# Mutating an antibody Fv against MreB

The binder covers a mostly hydrophobic helix at the N-terminus of the rod shape-determining protein MreB, from Gammaproteobacteria, along with nearby loops and strand residues. All structures and binding effects here are computed, and only experiments could confirm them.

Target: MIKKLFTEKLYVKITRNRFEIMKVSGDLAVEVVSPAEPFSTSRLLIGEFRLAERHLSDGIKKVLPKQFLKKSPEILMHPLEMIEGGLSEVEEKILREIALGTGAHKVEIWLGKELTPQEAAEKLENA

Starting Fv: VH: QVQLQESGPGLVAPSQSLSITCTVSGFSLTDYAVNWVRQPPGKGLEWLGMIAVGGLTIYNSALKSRLSISKDNSKSQVFLKMNSLHTDDTARYYCARFNNFTMDYWGQGTTVTVSS VL: DIVLTQSPASLSASVGETVTITCRASGNISDFFAWYQQKQGKSPQLLVYYITRLGDGVPSRFSGSGSGTQYSLKINSLQPDDFGSYYCQHVEDGFTFGGGTKLEIK

Modelled complex:
């Protein structure tokens, strides 16, 4: 009971200057963040670390009900662009650190095909 | 700055009810859940239950039939009631703030003795 | 229901020694695992949360580790103030505490 009340599984798809943040259970709420000041560059999906972290955190707050509980997210980060040949260690670390910076207690990275909410939940459970 | 303080009856007879008040300061009951924990003399810690920010209560399944937790956000108070007391309910009773799946701040506790 | 078994039940050590206290879960548990210190006559105090993260103001000579069913608290270079009881804790449907480990001065 307590674990379920105070956690939320999120699936975050990342494209150029855009986070799509989705709950993977319950109401399946979605928040899209595409800030006027870009966090991506022509070569880096995450070029402005602090800006990306701030906007991801703000988007998560909109998806999670603020007045009920302080929830600790579990986040599946799924970059959809600039992944040819996979992620470097630096790119992976940056994605993990941005997600952890939002207050997440668990972060996983997925590089495969886009997932359904159920598939994303399974990736987080089995990781 | 964060403080919790328990106030209870001290001595209670068997079969009677126990009521304890936890008064909090330095944080709001609209921001944090609060737990109740007890510790019999010379023994370990036993979780009793929690009241979440929105008022939802969760109880230790072994004690659920005898427990009631409530709160008054405007008074910064959390209340524990336990019915049908036994001598085994003799313990120090704590309230503690829930944070990060732990109890990060505890009151100093109040001792309740159940005796004829 | 998950049971947490602490060992040893009591332990004697000298100032300056390094000690390890263990907590075994009866089944696999999640990352919501914590350690508390309780000095004689005082309330418990949080030491470690999320298995490895130190609580605010907790000295770096404390460290937590573990996974699956096996978890440990290590205390490097014991100080006089470290003697007391230690409890592990897990959260799932509710809170579960271990039975405690009493750390005494030798």
């Amino acid at each position: 009971m307590i674990k379920k009340l105070f956690t939320e599984k999120l699936y975050v798809k990342i494209t150029r200057n855009r986070f799509e943040i989705m709950k993977v259970s319950g109401d399946l709420a979605v928040e899209v963040v595409s800030p006027a000041e870009p966090f991506s560059t022509s070569r880096l999906l995450i070029g402005e670390f602090r800006l990306a972290e701030r906007h991801l955190s703000d988007g998560i707050k909109k998806v999670l009900p603020k007045q009920f509980l302080k929830k600790s997210p579990e986040i599946l980060m799924h970059p959809l662009e600039m992944i040819e040949g996979g992620l470097s260690e630096v790119e992976e670390k940056i994605l993990r650190e941005i997600a952890l910076g939002t207050g997440a207690h668990k972060v996983e990275i997925w590089l495969g095909k886009e997932l359904t909410p159920q598939e994303a939940a399974e990736k987080l459970e089995n990781a | 700055q964060v403080q919790l303080q328990e106030s209870g009856p001290g001595l209670v007879a068997p079969s009677q009810s126990l009521s304890i008040t936890c008064t909090v300061s330095g944080f709001s009951l609209t921001d944090y859940a609060v737990n109740w924990v007890r510790q019999p003399p010379g023994k370990g810690l036993e979780w009793l239950g929690m009241i979440a920010v929105g008022g939802l209560t969760i109880y230790n399944s072994a004690l659920k039939s005898r427990l009631s937790i409530s709160k008054d956000n405007s008074k910064s108070q959390v209340f524990l009631k336990m019915n049908s007391l036994h001598t085994d309910d003799t313990a120090r009773y704590y309230c503690a703030r829930f944070n990060n799946f732990t109890m990060d701040y505890w009151g100093q506790g109040t001792t309740v003795t159940v005796s004829s | 229901d998950i049971v947490l078994t602490q060992s040893p039940a009591s332990l004697s050590a000298s100032v300056g020694e390094t000690v390890t206290i263990t907590c075994r879960a009866s089944g696999n548990i999640s990352d919501f695992f914590a350690w508390y210190q309780q000095k004689q006559g005082k309330s418990p105090q949080l030491l470690v949360y999320y298995i490895t993260r130190l609580g605010d103001g907790v000295p770096s000579r404390f460290s937590g580790s573990g996974s699956g069913t096996q978890y440990s608290l290590k205390i490097n270079s014991l100080q006089p103030d470290d003697f007391g009881s230690y409890y592990c804790q897990h959260v799932e449907d509710g809170f579960t505490f271990g039975g405690g480990t009493k750390l005494e001065i030798k």

Numbering is sequential along each chain. Binder residues are marked heavy or light; all others are the target's.

## Heavy F98W, light F32W

Heavy Phe98 packs against Ile2 and Phe6, light Phe32 against Lys3, Thr7 and His105. Would two tryptophans be a gain or a loss for binding?

A large predicted loss, with no reliable pose. Either indole may be too bulky.

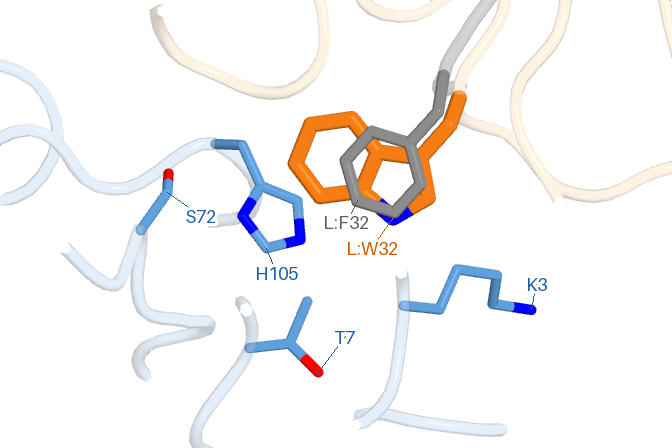
Light F32W beside Lys3, Thr7 and His105, with the old side chain gray, the new orange and target residues blue. These views use one predicted model apiece and draw its polar contacts as dashes; the discussion ignores those that don't recur across predictions.

## Heavy F98Y, light E92D and G94K

Heavy Phe98 contacts Ile2 and Phe6. Light Glu92 makes backbone hydrogen bonds with Ile2 and Lys3 and a salt bridge with Lys3; light Gly94 grazes Ile2. True or false: these mutations would cost binding.

True, the model predicts a loss. Heavy Tyr98 loses Ile2, the shorter light Asp92 loses the salt bridge, and light Lys94 adds no contact. Any could contribute.

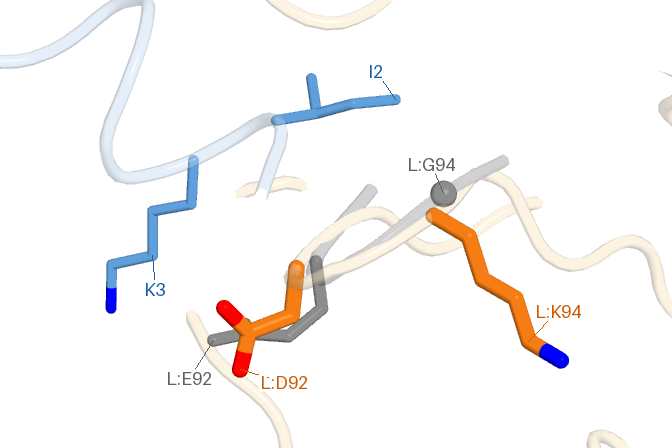
Light E92D and G94K near Ile2 and Lys3.

## Heavy A52Y and V53L

In CDR-H2, heavy Ala52 brushes Phe6 and Leu69, and heavy Val53 brushes Gln67 and Phe68. Is the effect of enlarging both positive, negative or null?

Negative for predicted affinity, and the pose becomes uncertain. There may be little spare room here.

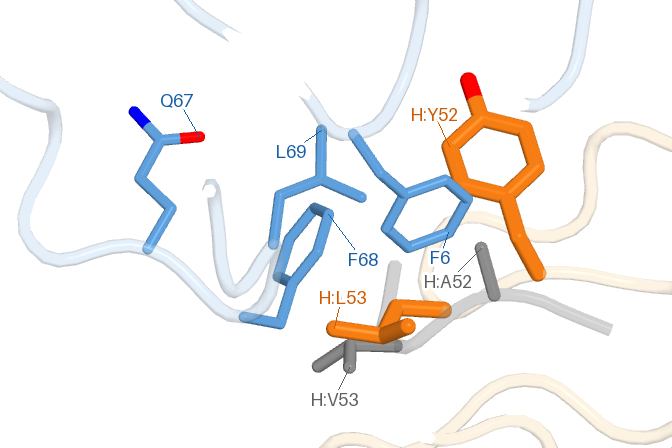
Heavy A52Y and V53L near Phe6, Gln67, Phe68 and Leu69.

## Light D31N and F32L

In CDR-L1, light Asp31 has no lasting contact, while light Phe32 meets Lys3, Thr7 and His105. Does this pair weaken the interaction?

No, it tightens in the model, and this becomes the current lead. Light Asn31 hydrogen-bonds to the His105 backbone, and light Leu32 keeps Lys3 and His105. Heavy Phe101 trades Thr7 for those same two residues, perhaps using space the smaller leucine frees. The gain comes despite light Glu92 losing its salt bridge.

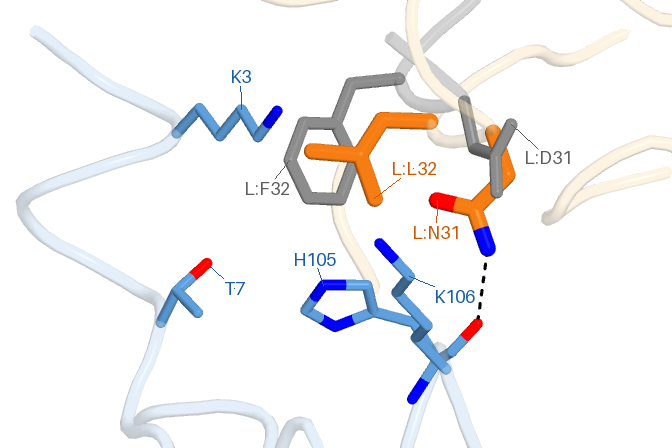
Light D31N and F32L near Lys3, Thr7, His105 and Lys106.

## Light Y50F and G94S

Light Tyr50 hydrogen-bonds to Ser72 and rests on His105; light Gly94 skims Ile2. Gain or loss?

Neither, by prediction, so the current lead stays. Light Phe50 lacks the hydroxyl for Ser72 but packs against Ala104 and His105, while light Arg53 bonds to the Leu100 backbone, possibly compensating. Light Ser94 stays marginal.

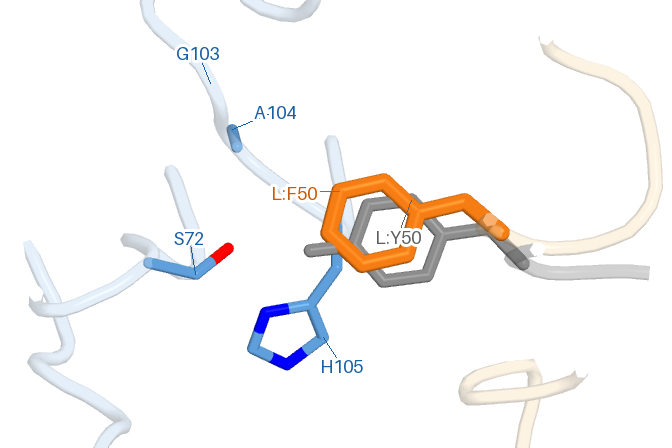
Light Y50F near Ser72, Ala104 and His105.

## Heavy D31S and F101N

Heavy Asp31 only grazes Lys70, while heavy Phe101, in CDR-H3, contacts Ile2, Lys3, Phe6, Ser72 and His105. True or false: these mutations would cost binding.

True, predicted binding falls sharply and no dependable pose emerges. A small polar amide probably cannot replace the central ring, though the two mutations are not separated.

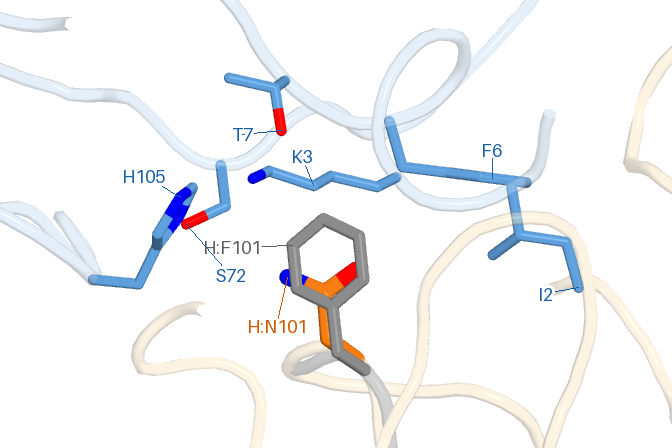
Heavy F101N laid onto the earlier pose, among Ile2, Lys3, Phe6 and His105.

## Heavy F98H, light L32W

Heavy Phe98 sits against Ile2 and Phe6, light Leu32 against Lys3 and His105. Is the effect on affinity positive, negative or null?

Strongly negative in the calculation, without a trustworthy pose. Histidine may be too polar for that hydrophobic patch, or tryptophan too large for its place.

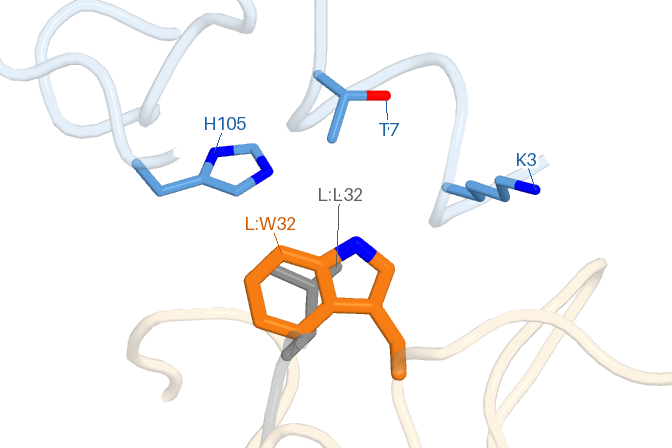
Light L32W beside Lys3, Thr7 and His105.

## Light S30R and N31D

Light Ser30 brushes Lys3, and light Asn31 bonds to the His105 backbone. Does adding these charges weaken the interaction?

No, it is predicted to be essentially unaffected, and neither mutation is kept. Light Arg30 bonds to the Asn126 and Ala127 backbones but approaches Lys106. Light Asp31 exchanges its hydrogen bond for a Lys3 salt bridge but nears Glu74. Like-charge repulsion may cancel the gains.

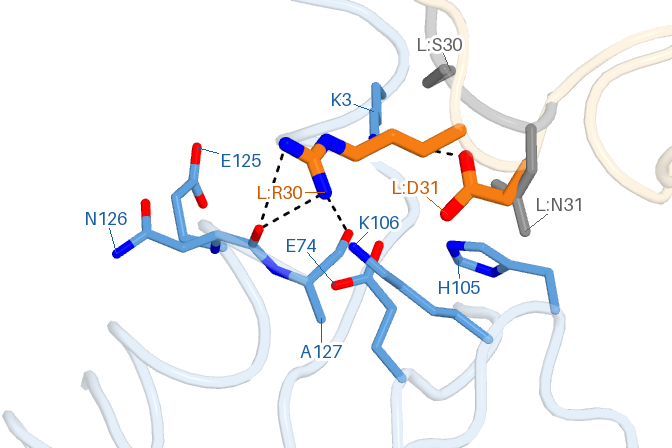
Light S30R and N31D near Lys3, Glu74, Lys106, Asn126 and Ala127.

## Heavy I58L, light V91S

Heavy Ile58 contacts Met1 and Leu5, and light Val91 contacts Ile2. Would these mutations be a gain or a loss?

A computed loss. Heavy Leu58 shifts from Leu5 to Ile2, light Ser91 loses contact, and light Asp93 loses its backbone bond with Ile2. A looser enclosure of Ile2 is a plausible cause.

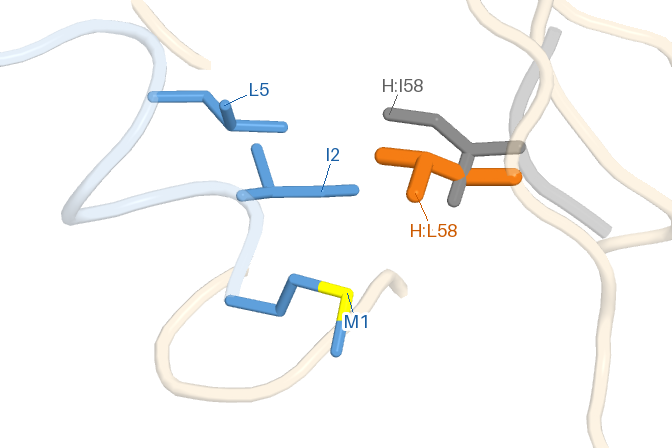
Heavy I58L near Met1, Ile2 and Leu5.

## Heavy D31N, light N31Y and D93Y

Heavy Asp31 skims Lys70. Light Asn31 bonds to the His105 backbone, and light Asp93 to the Met1 and Ile2 backbones. True or false: these mutations would cost binding.

True, modelled binding drops. Heavy Asn31 remains peripheral. The tyrosines pack against His105 and Met1 but give up the hydrogen bonds to them, apparently a poor exchange.

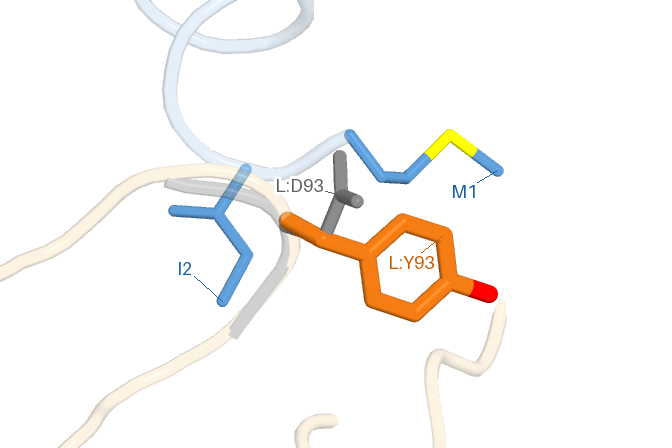
Light D93Y beside Met1 and Ile2.

## Heavy Y32F, light D93E

Heavy Tyr32 leans on Lys70, and light Asp93 bonds to Met1 and Ile2. Is the effect positive, negative or null?

Null for predicted affinity, leaving the current lead in place. Light Glu93 preserves both bonds. Heavy Phe32 only brushes Lys70, suggesting that contact matters little.

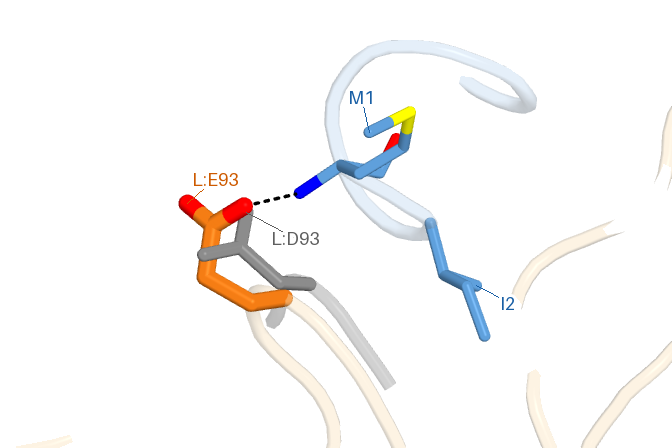
Light D93E beside Met1 and Ile2.

## Heavy Y32S and F101V, light S30D

Heavy Tyr32 contacts Lys70, heavy Phe101 spans the helix, Ser72 and His105, and light Ser30 grazes Lys3. Do these mutations weaken the interaction?

Yes, greatly in the prediction, which finds no convincing pose. Valine may be too short to replace heavy Phe101, though the other mutations could contribute.

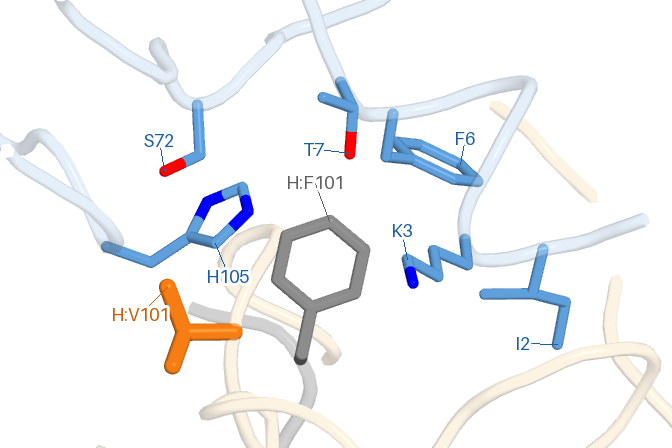
Heavy F101V laid onto the earlier pose, among Ile2, Lys3, Phe6 and His105.

## Heavy V53A and F101M

Heavy Val53 brushes Gln67 and Phe68; heavy Phe101 reaches from Ile2 and Phe6 to His105. Gain or loss?

Neither is predicted, and the current lead stands. Heavy Ala53 still grazes Phe68. Heavy Met101 packs against Ile2, Phe6 and Thr7, so a long hydrophobic chain seems able to replace the ring.

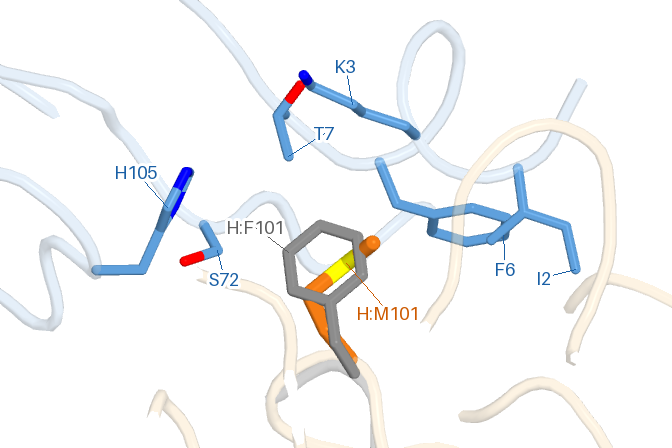
Heavy F101M among Ile2, Phe6 and Thr7.

## Heavy G54E, light S30D and G94E

Heavy Gly54, light Ser30 and light Gly94 lightly touch Phe68, Lys3 and Ile2, respectively. True or false: three added acids would cost binding.

False; predicted binding improves, making this the current lead. Light Asp30 forms a salt bridge with Lys3, which light Glu92 now packs against. Both new glutamates stay marginal, so the bridge is the likeliest explanation, though it is not tested alone.

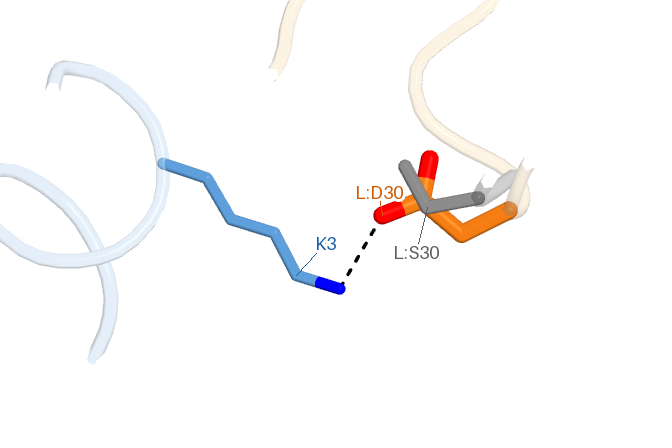
Light S30D beside Lys3.

## Heavy E54G and L56K, light E92D

Heavy Glu54 skims Leu5, Phe68 and Leu69, and heavy Leu56 contacts Leu5. Light Glu92 bonds to the Ile2 and Lys3 backbones and packs against Lys3. Is the effect positive, negative or null?

Null in the model, so none is kept. Heavy Gly54 loses contact, hinting that the glutamate is dispensable. Heavy Lys56 still meets Leu5, presumably through its hydrocarbon stem, and light Asp92 retains the backbone bonds.

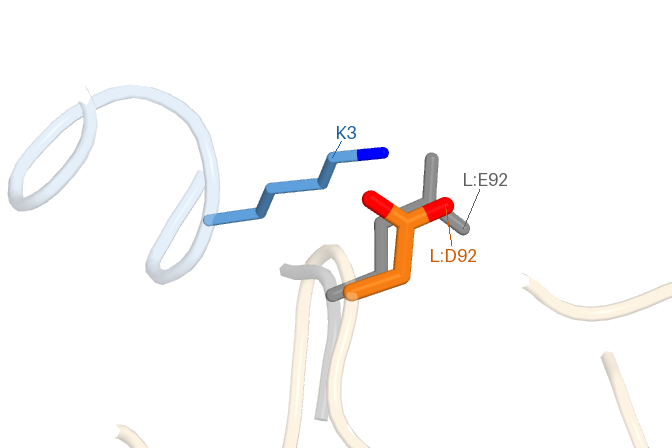
Light E92D beside Lys3.

## What the target wants

The best design carries heavy G54E and light S30D, D31N, F32L and G94E. Its predicted binding is far better than the start's, with moderate confidence in the interface.

Final Fv: VH: QVQLQESGPGLVAPSQSLSITCTVSGFSLTDYAVNWVRQPPGKGLEWLGMIAVEGLTIYNSALKSRLSISKDNSKSQVFLKMNSLHTDDTARYYCARFNNFTMDYWGQGTTVTVSS VL: DIVLTQSPASLSASVGETVTITCRASGNIDNLFAWYQQKQGKSPQLLVYYITRLGDGVPSRFSGSGSGTQYSLKINSLQPDDFGSYYCQHVEDEFTFGGGTKLEIK

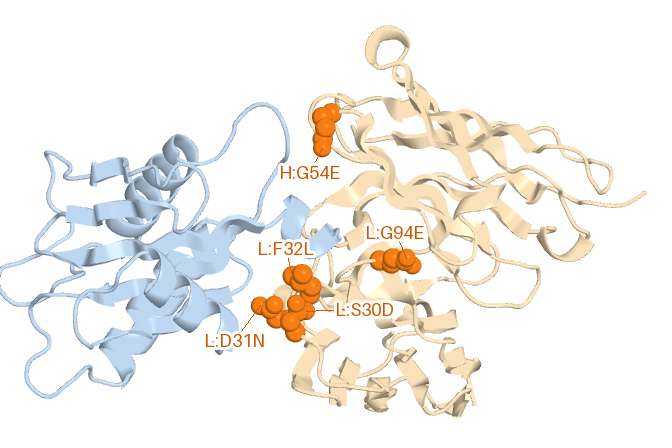
The final complex, target pale blue and binder pale orange, with mutated side chains as orange spheres.

The predictions favor a hydrophobic enclosure for Ile2 and Phe6, built from heavy Trp47, Met50, Phe98 and Phe101 with light Val91 and Phe95. Heavy 101 appears to need a large nonpolar side chain, phenylalanine or methionine. Around this core, they favor an acid at light 30 for Lys3, asparagine and leucine at light 31 and 32 beside His105, and acids at light 92 and 93, whose hydrogen bonds hold the N-terminal backbone.

The changes to avoid, each seen only alongside other mutations, are replacing heavy Phe98, shrinking heavy 101 to asparagine or valine, enlarging heavy 52 and 53 together, and placing tryptophan at light 32, serine at light 91 or tyrosines at light 31 and 93.